The target is a DUF2218 domain-containing protein from Roseobacter. Its binding site is a mostly helical surface with an adjoining loop, where histidines and positively charged side chains lie among hydrophobic patches.

Target sequence: MDMSKLTGTFATPFAAKYMTQLCKHWAHKGAAEWTDTAGSVTLPFGHLSFQATEDRLMATVTLAEGSDATTAKEVMDSHLQRFAFREGFEQMQWADTG

The binder is a 122-residue nanobody that starts as: QWQLVESGGGLVQAGGSLRLSCTASGFTVSDYEMGWYRQTAGNEREWVAAIYFSGATMYADSVKGRFTISRDNAKNTVYLQMNSLKPEDTAVYYCAAEDLGTGDNLYEIIYWGQGTPVTVSS

Backbone model:
Amino acid sequence: MDMSKLTGTFATPFAAKYMTQLCKHWAHKGAAEWTDTAGSVTLPFGHLSFQATEDRLMATVTLAEGSDATTAKEVMDSHLQRFAFREGFEQMQWADTG
Amino acid sequence: QWQLVESGGGLVQAGGSLRLSCTASGFTVSDYEMGWYRQTAGNEREWVAAIYFSGATMYADSVKGRFTISRDNAKNTVYLQMNSLKPEDTAVYYCAAEDLGTGDNLYEIIYWGQGTPVTVSS
């Protein structure tokens, strides 16, 4: 795997809600689209792909050339910290697949 | 009362530089996603740059490598350093504080400054 790709997971019964909040937030900063169960956002640091199930939010980040994985994780985690404040969210469970 | 006050705009030749400032009162800039947007007549506001709670920064492709957003928490101020300016950078620049809401509230609120005009002559 030559491409930098990150997968983050957040166990929550509110996955679709948070996915929608993320996509709506970034819609005015880049290209975004979403359904009840899936979403995508194109941002300068990479492409974000979301899957929301009844108990899990999964985010897949395909990093743009020259972009920093730490920055991408920080941006994702800091937004979810605000949206999922009542659940005490601190960070996704991140896994590098590349 | 929440306020954002932009300054530093003006007329500049292509290739030149400007530094915009945005001073906040009534809230702490580090508690919010702060950003710069710009708007030309007849168009929607276009996102330019953001500085997140962690201090991480993000830029629109059109300004990446030329503009730098920064934050001075002691002065409760956010800056936009604009280098290598082009005529297409001509716009009214707005500072924004984005309250993303909490888990019980889908409601996002954006607080805007008054805008500071920037004109880049060719």

All structures and binding effects here come from computed models of the complex, not from measurement. Numbering runs sequentially along each chain rather than by an antibody scheme, and residues belong to the binder unless assigned to the target.

At the start, E33 in CDR1 and E98 in CDR3 form salt bridges with target K29, while D99 and D104 pair with target R82 and R86. CDR2 lies against target V75, S78, H79 and L43 to F45. Each round makes replacements in the parent sequence, the best design so far.

Round 1: what happens with Y52->S and F53->W in CDR2, together with L100->P in CDR3?

Result: Predicted affinity is essentially unchanged, and the parent sequence stays. Serine gives up the tyrosine's contacts with target V75 and H79, while tryptophan extends from target S78 to H79 and R82. Proline keeps most of leucine's partners but misses target H79. Gains and losses may be cancelling.

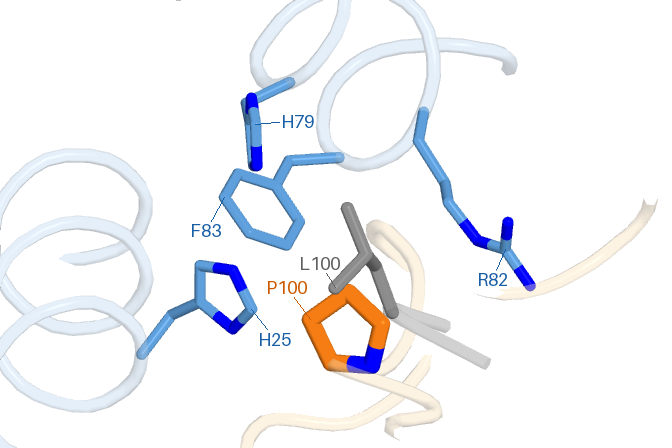
L100->P beside target H25, H79, R82 and F83, with the old side chain gray, the new one orange and target residues blue. In every panel, a dashed line is a polar contact in that particular model; the discussion ignores those that don't recur across predictions.

Round 2: how does the design respond to Y32->L in CDR1 and A56->I in CDR2?

Result: Predicted affinity increases, and both replacements enter the parent sequence. Alanine only grazes target T71, E74 and V75, whereas the larger isoleucine rests against them. Position 32 goes from a faint touch on target R82 to no stable contact. The added packing at 56 is the likelier explanation, though the two replacements are not tested apart.

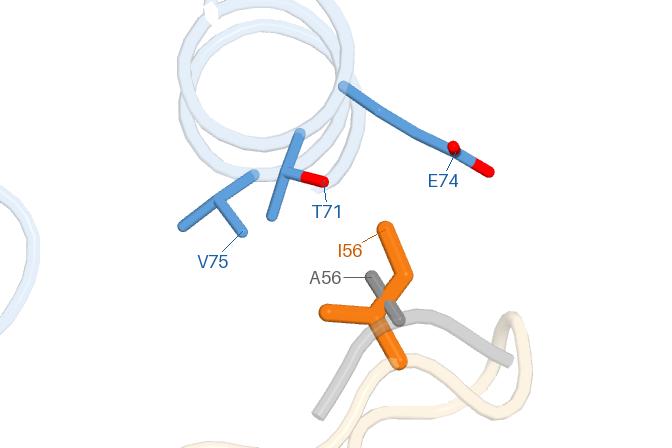
A56->I with target T71, E74 and V75.

Round 3: what follows from F53->M in CDR2 and L100->K in CDR3?

Result: Predicted affinity decreases sharply, so neither is kept. The variant cannot be placed reliably on the target. In the parent sequence, F53 lies against target S78 and R82, and L100 against target H25, H79, R82 and F83. A positive charge beside that arginine may be unfavorable, as may the loss of the aromatic ring.

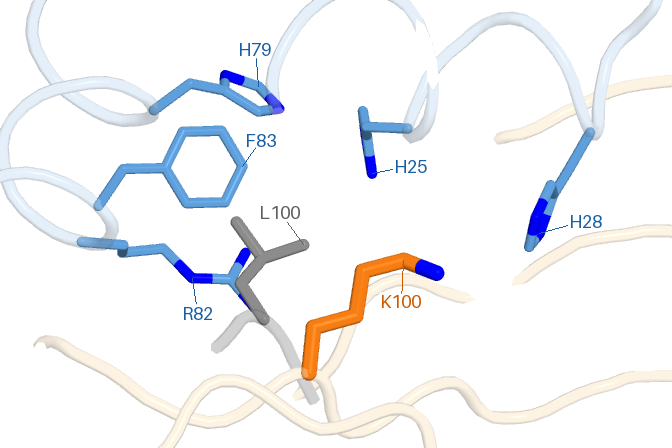
L100->K with target H25, H28, H79, R82 and F83.

Round 4: what do Y52->F, F53->W and I56->V, all in CDR2, do together?

Result: They increase predicted affinity and are carried forward. F52 keeps its ring on target V75 and H79, although the tyrosine's hydrogen bond to target W26 goes. W53 covers target H79 and R82 instead of S78 and R82, while the shorter V56 loses most of its packing.

In CDR3, D99 regains its salt bridge to target R82, and the backbones of L100 and G103 bond to target R82 and F83. Tryptophan's broad ring suits histidine and arginine neighbors, and comparison with round 1 suggests that it may pay off when 52 stays aromatic.

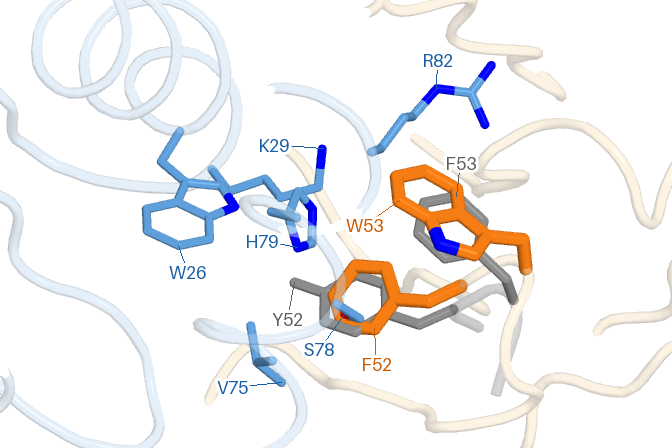
Y52->F and F53->W with target W26, K29, V75, S78, H79 and R82.

Round 5: what comes of A50->Y and M58->I in CDR2, plus E98->L in CDR3?

Result: There is a large decrease in predicted affinity, and the parent sequence stands. No dependable complex emerges, so only the old contacts offer clues. Leucine cannot reproduce E98's salt bridge to target K29 or its hydrogen bond to target H25. Tyrosine at 50 may crowd the same lysine, and branched isoleucine may fit target P44 and F45 less well than flexible methionine.

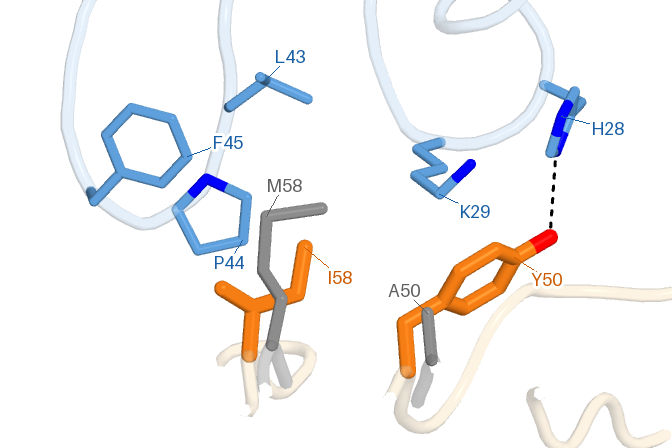
M58->I and A50->Y with target H28, K29, L43, P44 and F45.

Round 6: how do F52->Y in CDR2 and Y107->D in CDR3 fare?

Result: Predicted affinity decreases, and both are dropped. Y52 still meets target V75 and H79, and D107 trades a backbone hydrogen bond to target Q21 for a salt bridge with target K24. However, target R82 loses its salt bridge with D99 and its hydrogen bond with the L100 backbone. These losses may outweigh the new charge pair.

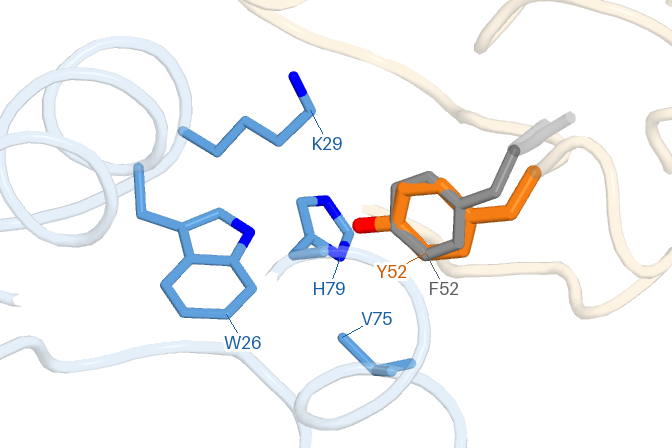
F52->Y with target W26, K29, V75 and H79.

Round 7: what if CDR2 takes F52->H and V56->N while CDR3 takes D104->W?

Result: Predicted affinity decreases steeply, leaving the parent sequence in place. The binding geometry is uncertain, but tryptophan cannot supply the charge that pairs D104 with target R86. The other replacements put polar groups near hydrophobic target V75, which could add to the cost.

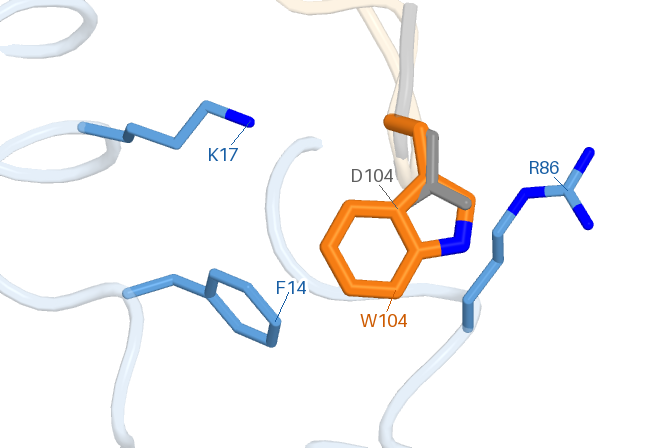
D104->W with target F14, K17 and R86.

Round 8: what is the effect of V56->L in CDR2 with Y107->N in CDR3?

Result: Predicted affinity holds about level, and the parent sequence is retained. Leucine sits more fully against target T71 and E74 than valine does, but position 107 loses its backbone bond to target Q21. The bonds to target R82 and F83 gained in round 4 also disappear, perhaps offsetting the extra packing.

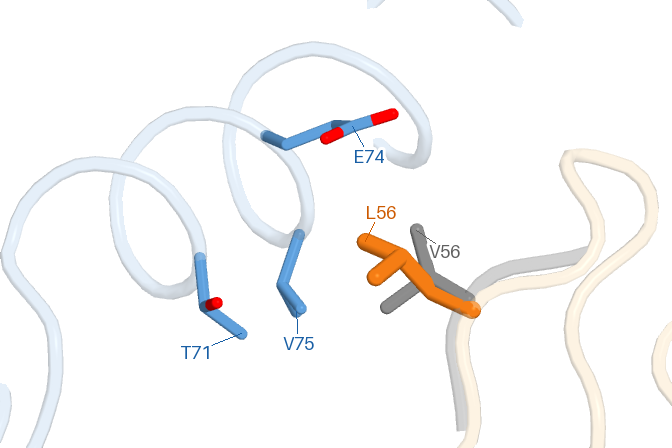
V56->L with target T71, E74 and V75.

Round 9: where do W53->F in CDR2 and I110->Y in CDR3 lead?

Result: They greatly decrease predicted affinity and are discarded. Phenylalanine touches target S78 and R82 but leaves H79, and both D99 and L100 lose their bonds to target R82. Position 110 contacts target H28 with either side chain. The visible changes point toward the smaller ring at 53, without ruling out a cost from tyrosine.

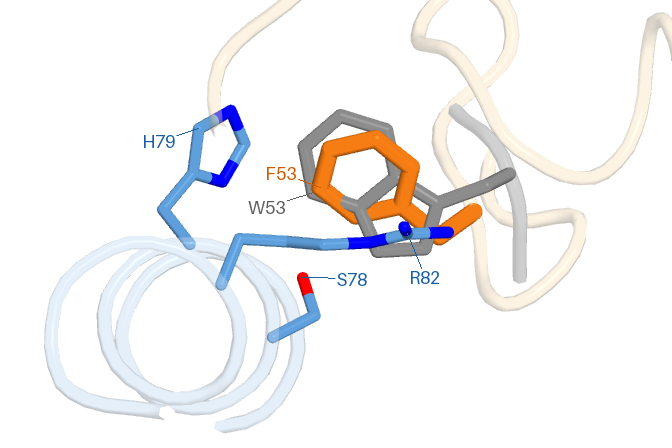
W53->F with target S78, H79 and R82.

Round 10: what happens when E33->R in CDR1 joins I110->A in CDR3?

Result: A large decrease in predicted affinity rules out the pair, and the model finds no convincing arrangement. E33 normally hydrogen-bonds to target H25 and H79 and pairs with target K29, so arginine probably turns attraction into repulsion. Alanine also removes most of the side chain that rests on target H28.

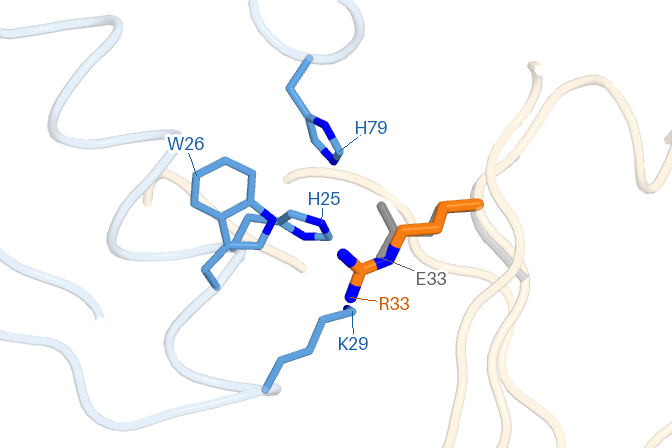
E33->R overlaid on the parent's pose, with target H25, W26, K29 and H79.

Round 11: how does the binder respond to L100->P and Y107->V, both in CDR3?

Result: Predicted affinity increases, making this the parent sequence. Leucine contacts target H25 and F83, with a backbone bond to target R82. Proline nestles against target H25, H79, R82 and F83, and its backbone bonds to target Q21 instead. V107 has no lasting contact, but L106 takes over the backbone bond to target Q21.

Proline restricts the backbone and may hold the loop in a suitable shape. It brings no net gain with different partners in round 1, so any benefit appears to depend on the accompanying replacements.

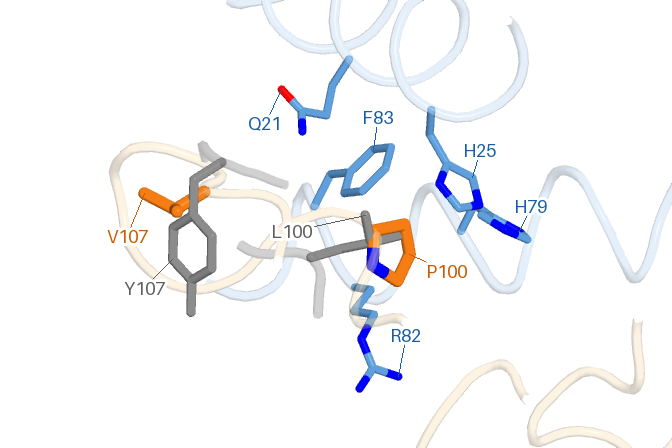
L100->P and Y107->V with target Q21, H25, H79, R82 and F83.

Round 12: what do L32->Y, W53->F and P100->L, one in each CDR, bring?

Result: Predicted affinity decreases strongly, and none is adopted. Position 53 loses target S78 and H79, keeping only R82. Leucine at 100 lacks proline's packing against target R82 and its backbone bond to target Q21, while Y32 makes no stable contact. As in round 9, a large loss accompanies removal of the tryptophan, which strengthens the case for it.

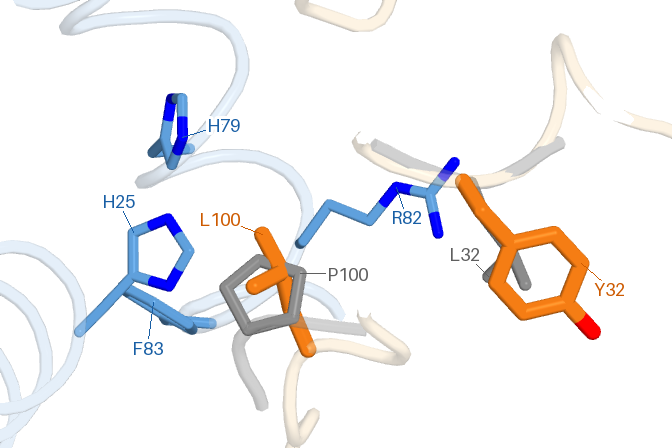
P100->L and L32->Y with target H25, H79, R82 and F83.

Round 13: what about E33->H in CDR1 and M58->Y in CDR2?

Result: The pair decreases predicted affinity by a wide margin and is set aside. With no trustworthy structure, the reasons are tentative. Histidine lacks the negative charge that pairs with target K29, and rigid tyrosine may not fit where methionine lies along target K29, L43, P44 and F45.

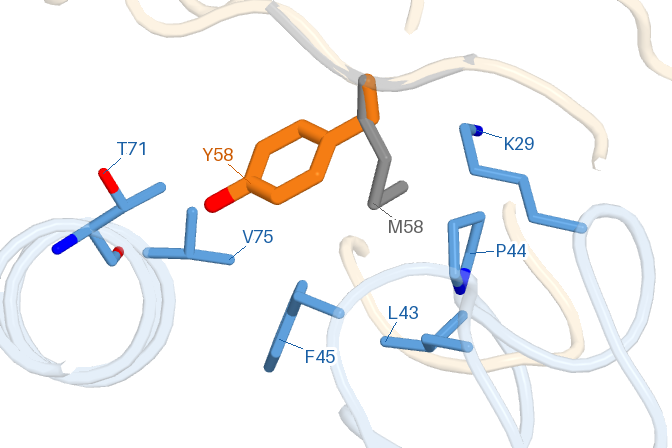
M58->Y overlaid on the parent's pose, with target K29, L43, P44, F45, T71 and V75.

Round 14: how do A50->E in CDR2 and G101->Y in CDR3 affect binding?

Result: Predicted affinity decreases sharply, so the parent sequence remains. E50 forms a salt bridge with target K29, which alanine scarcely reaches, but framework Y37 loses its hydrogen bond to that lysine. Y101 only brushes target R82 and F85, and P100 loses its bond to target Q21. Another acid may crowd E33 and E98, or the loop may need glycine's flexibility.

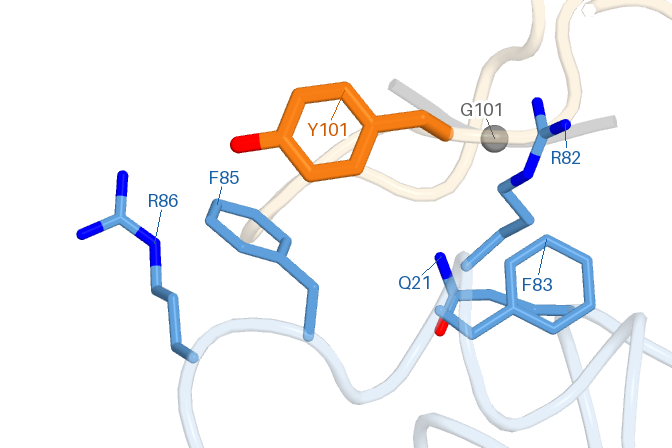
G101->Y with target Q21, R82, F83, F85 and R86.

Round 15: what follows from V56->M and M58->V in CDR2, with D99->W in CDR3?

Result: The decrease in predicted affinity is large, and all three are rejected. The variant has no well-defined placement. Tryptophan removes the charge that pairs with target R82, and valine may be too short to span target K29 and L43 to F45. How methionine alters the contact between position 56 and target E74 is unclear.

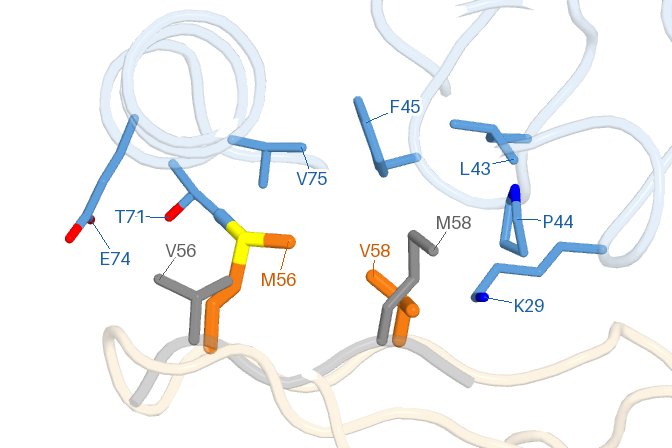
V56->M and M58->V with target K29, L43, P44, F45, T71, E74 and V75.

Round 16: what comes of V56->I in CDR2 alongside G103->R and D104->N in CDR3?

Result: Predicted affinity decreases, and the parent sequence is kept. Isoleucine reaches target T71 as well as E74, but neither R103 nor N104 holds a contact. Gone are D104's salt bridge with target R86 and its backbone bond to target K17. Making the loop more positive probably suits this basic patch poorly.

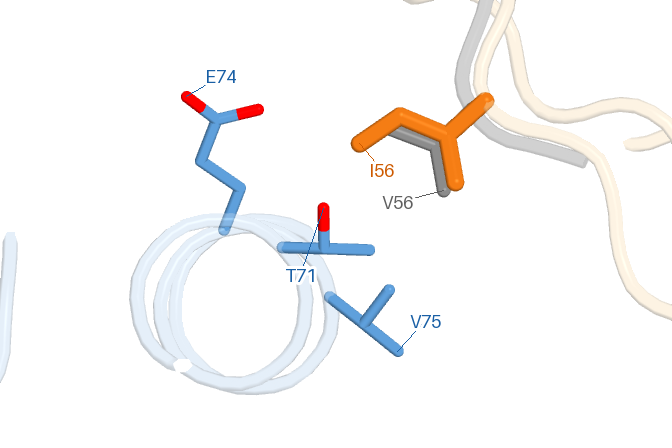
V56->I with target T71, E74 and V75.

Round 17: what do P100->A, G103->Y and E108->P, all in CDR3, do together?

Result: They decrease predicted affinity steeply and are not retained. Alanine keeps target H25 and F83 but loses target Q21, H79 and R82. P108 replaces a hydrogen bond to target H25 with packing against target K24 and H25. Y103 gains packing against target F14, Y18 and R86, plus backbone bonds to target K17 and F83. These additions apparently cannot make up for the losses elsewhere.

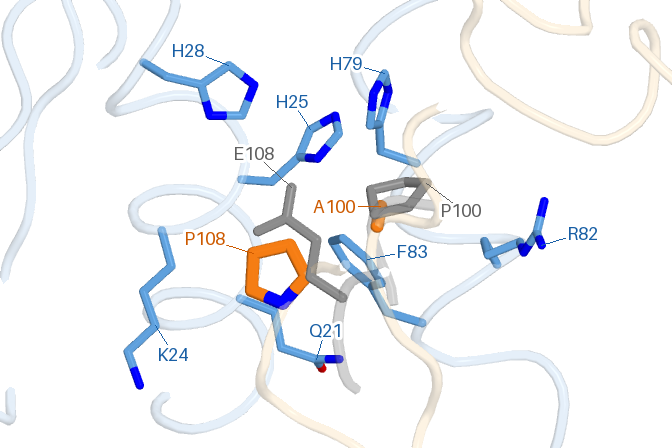
P100->A and E108->P with target Q21, K24, H25, H28, H79, R82 and F83.

The best design overall comes from round 11: QWQLVESGGGLVQAGGSLRLSCTASGFTVSDLEMGWYRQTAGNEREWVAAIFWSGVTMYADSVKGRFTISRDNAKNTVYLQMNSLKPEDTAVYYCAAEDPGTGDNLVEIIYWGQGTPVTVSS

Relative to the start, it carries Y32->L, Y52->F, F53->W, A56->V, L100->P and Y107->V. Its predicted affinity is far higher, though confidence in the modelled interface is only moderate.

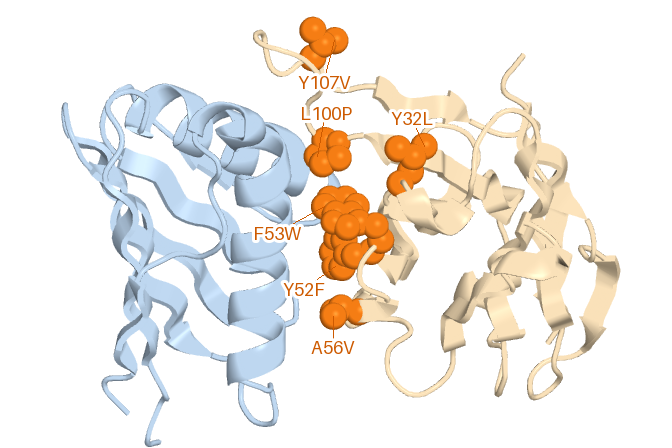
The final complex, with the target pale blue, the binder pale orange and side chains that differ from the start as orange spheres.

For this target, the predictions favor acidic side chains at specific places: E33 and E98 against target K29, D99 against target R82, and D104 against target R86. They also favor close packing around target H79 and its neighbors, with phenylalanine at 52, tryptophan at 53 and proline at 100. Flexible M58 and framework W47 cover target K29 and the nearby loop, while a modest aliphatic side chain suits 56. L106, E108 and I110 line the target helix from K17 to H28, and positions 32 and 107 contribute little direct contact.

Because the replacements come in groups, these individual preferences are inferences. On that basis, the predictions favor designs that avoid neutralizing or reversing the paired acids, adding positive charge to CDR3, shrinking the ring at 53, putting branched or aromatic side chains at 58, or enlarging A50, G101 and G103.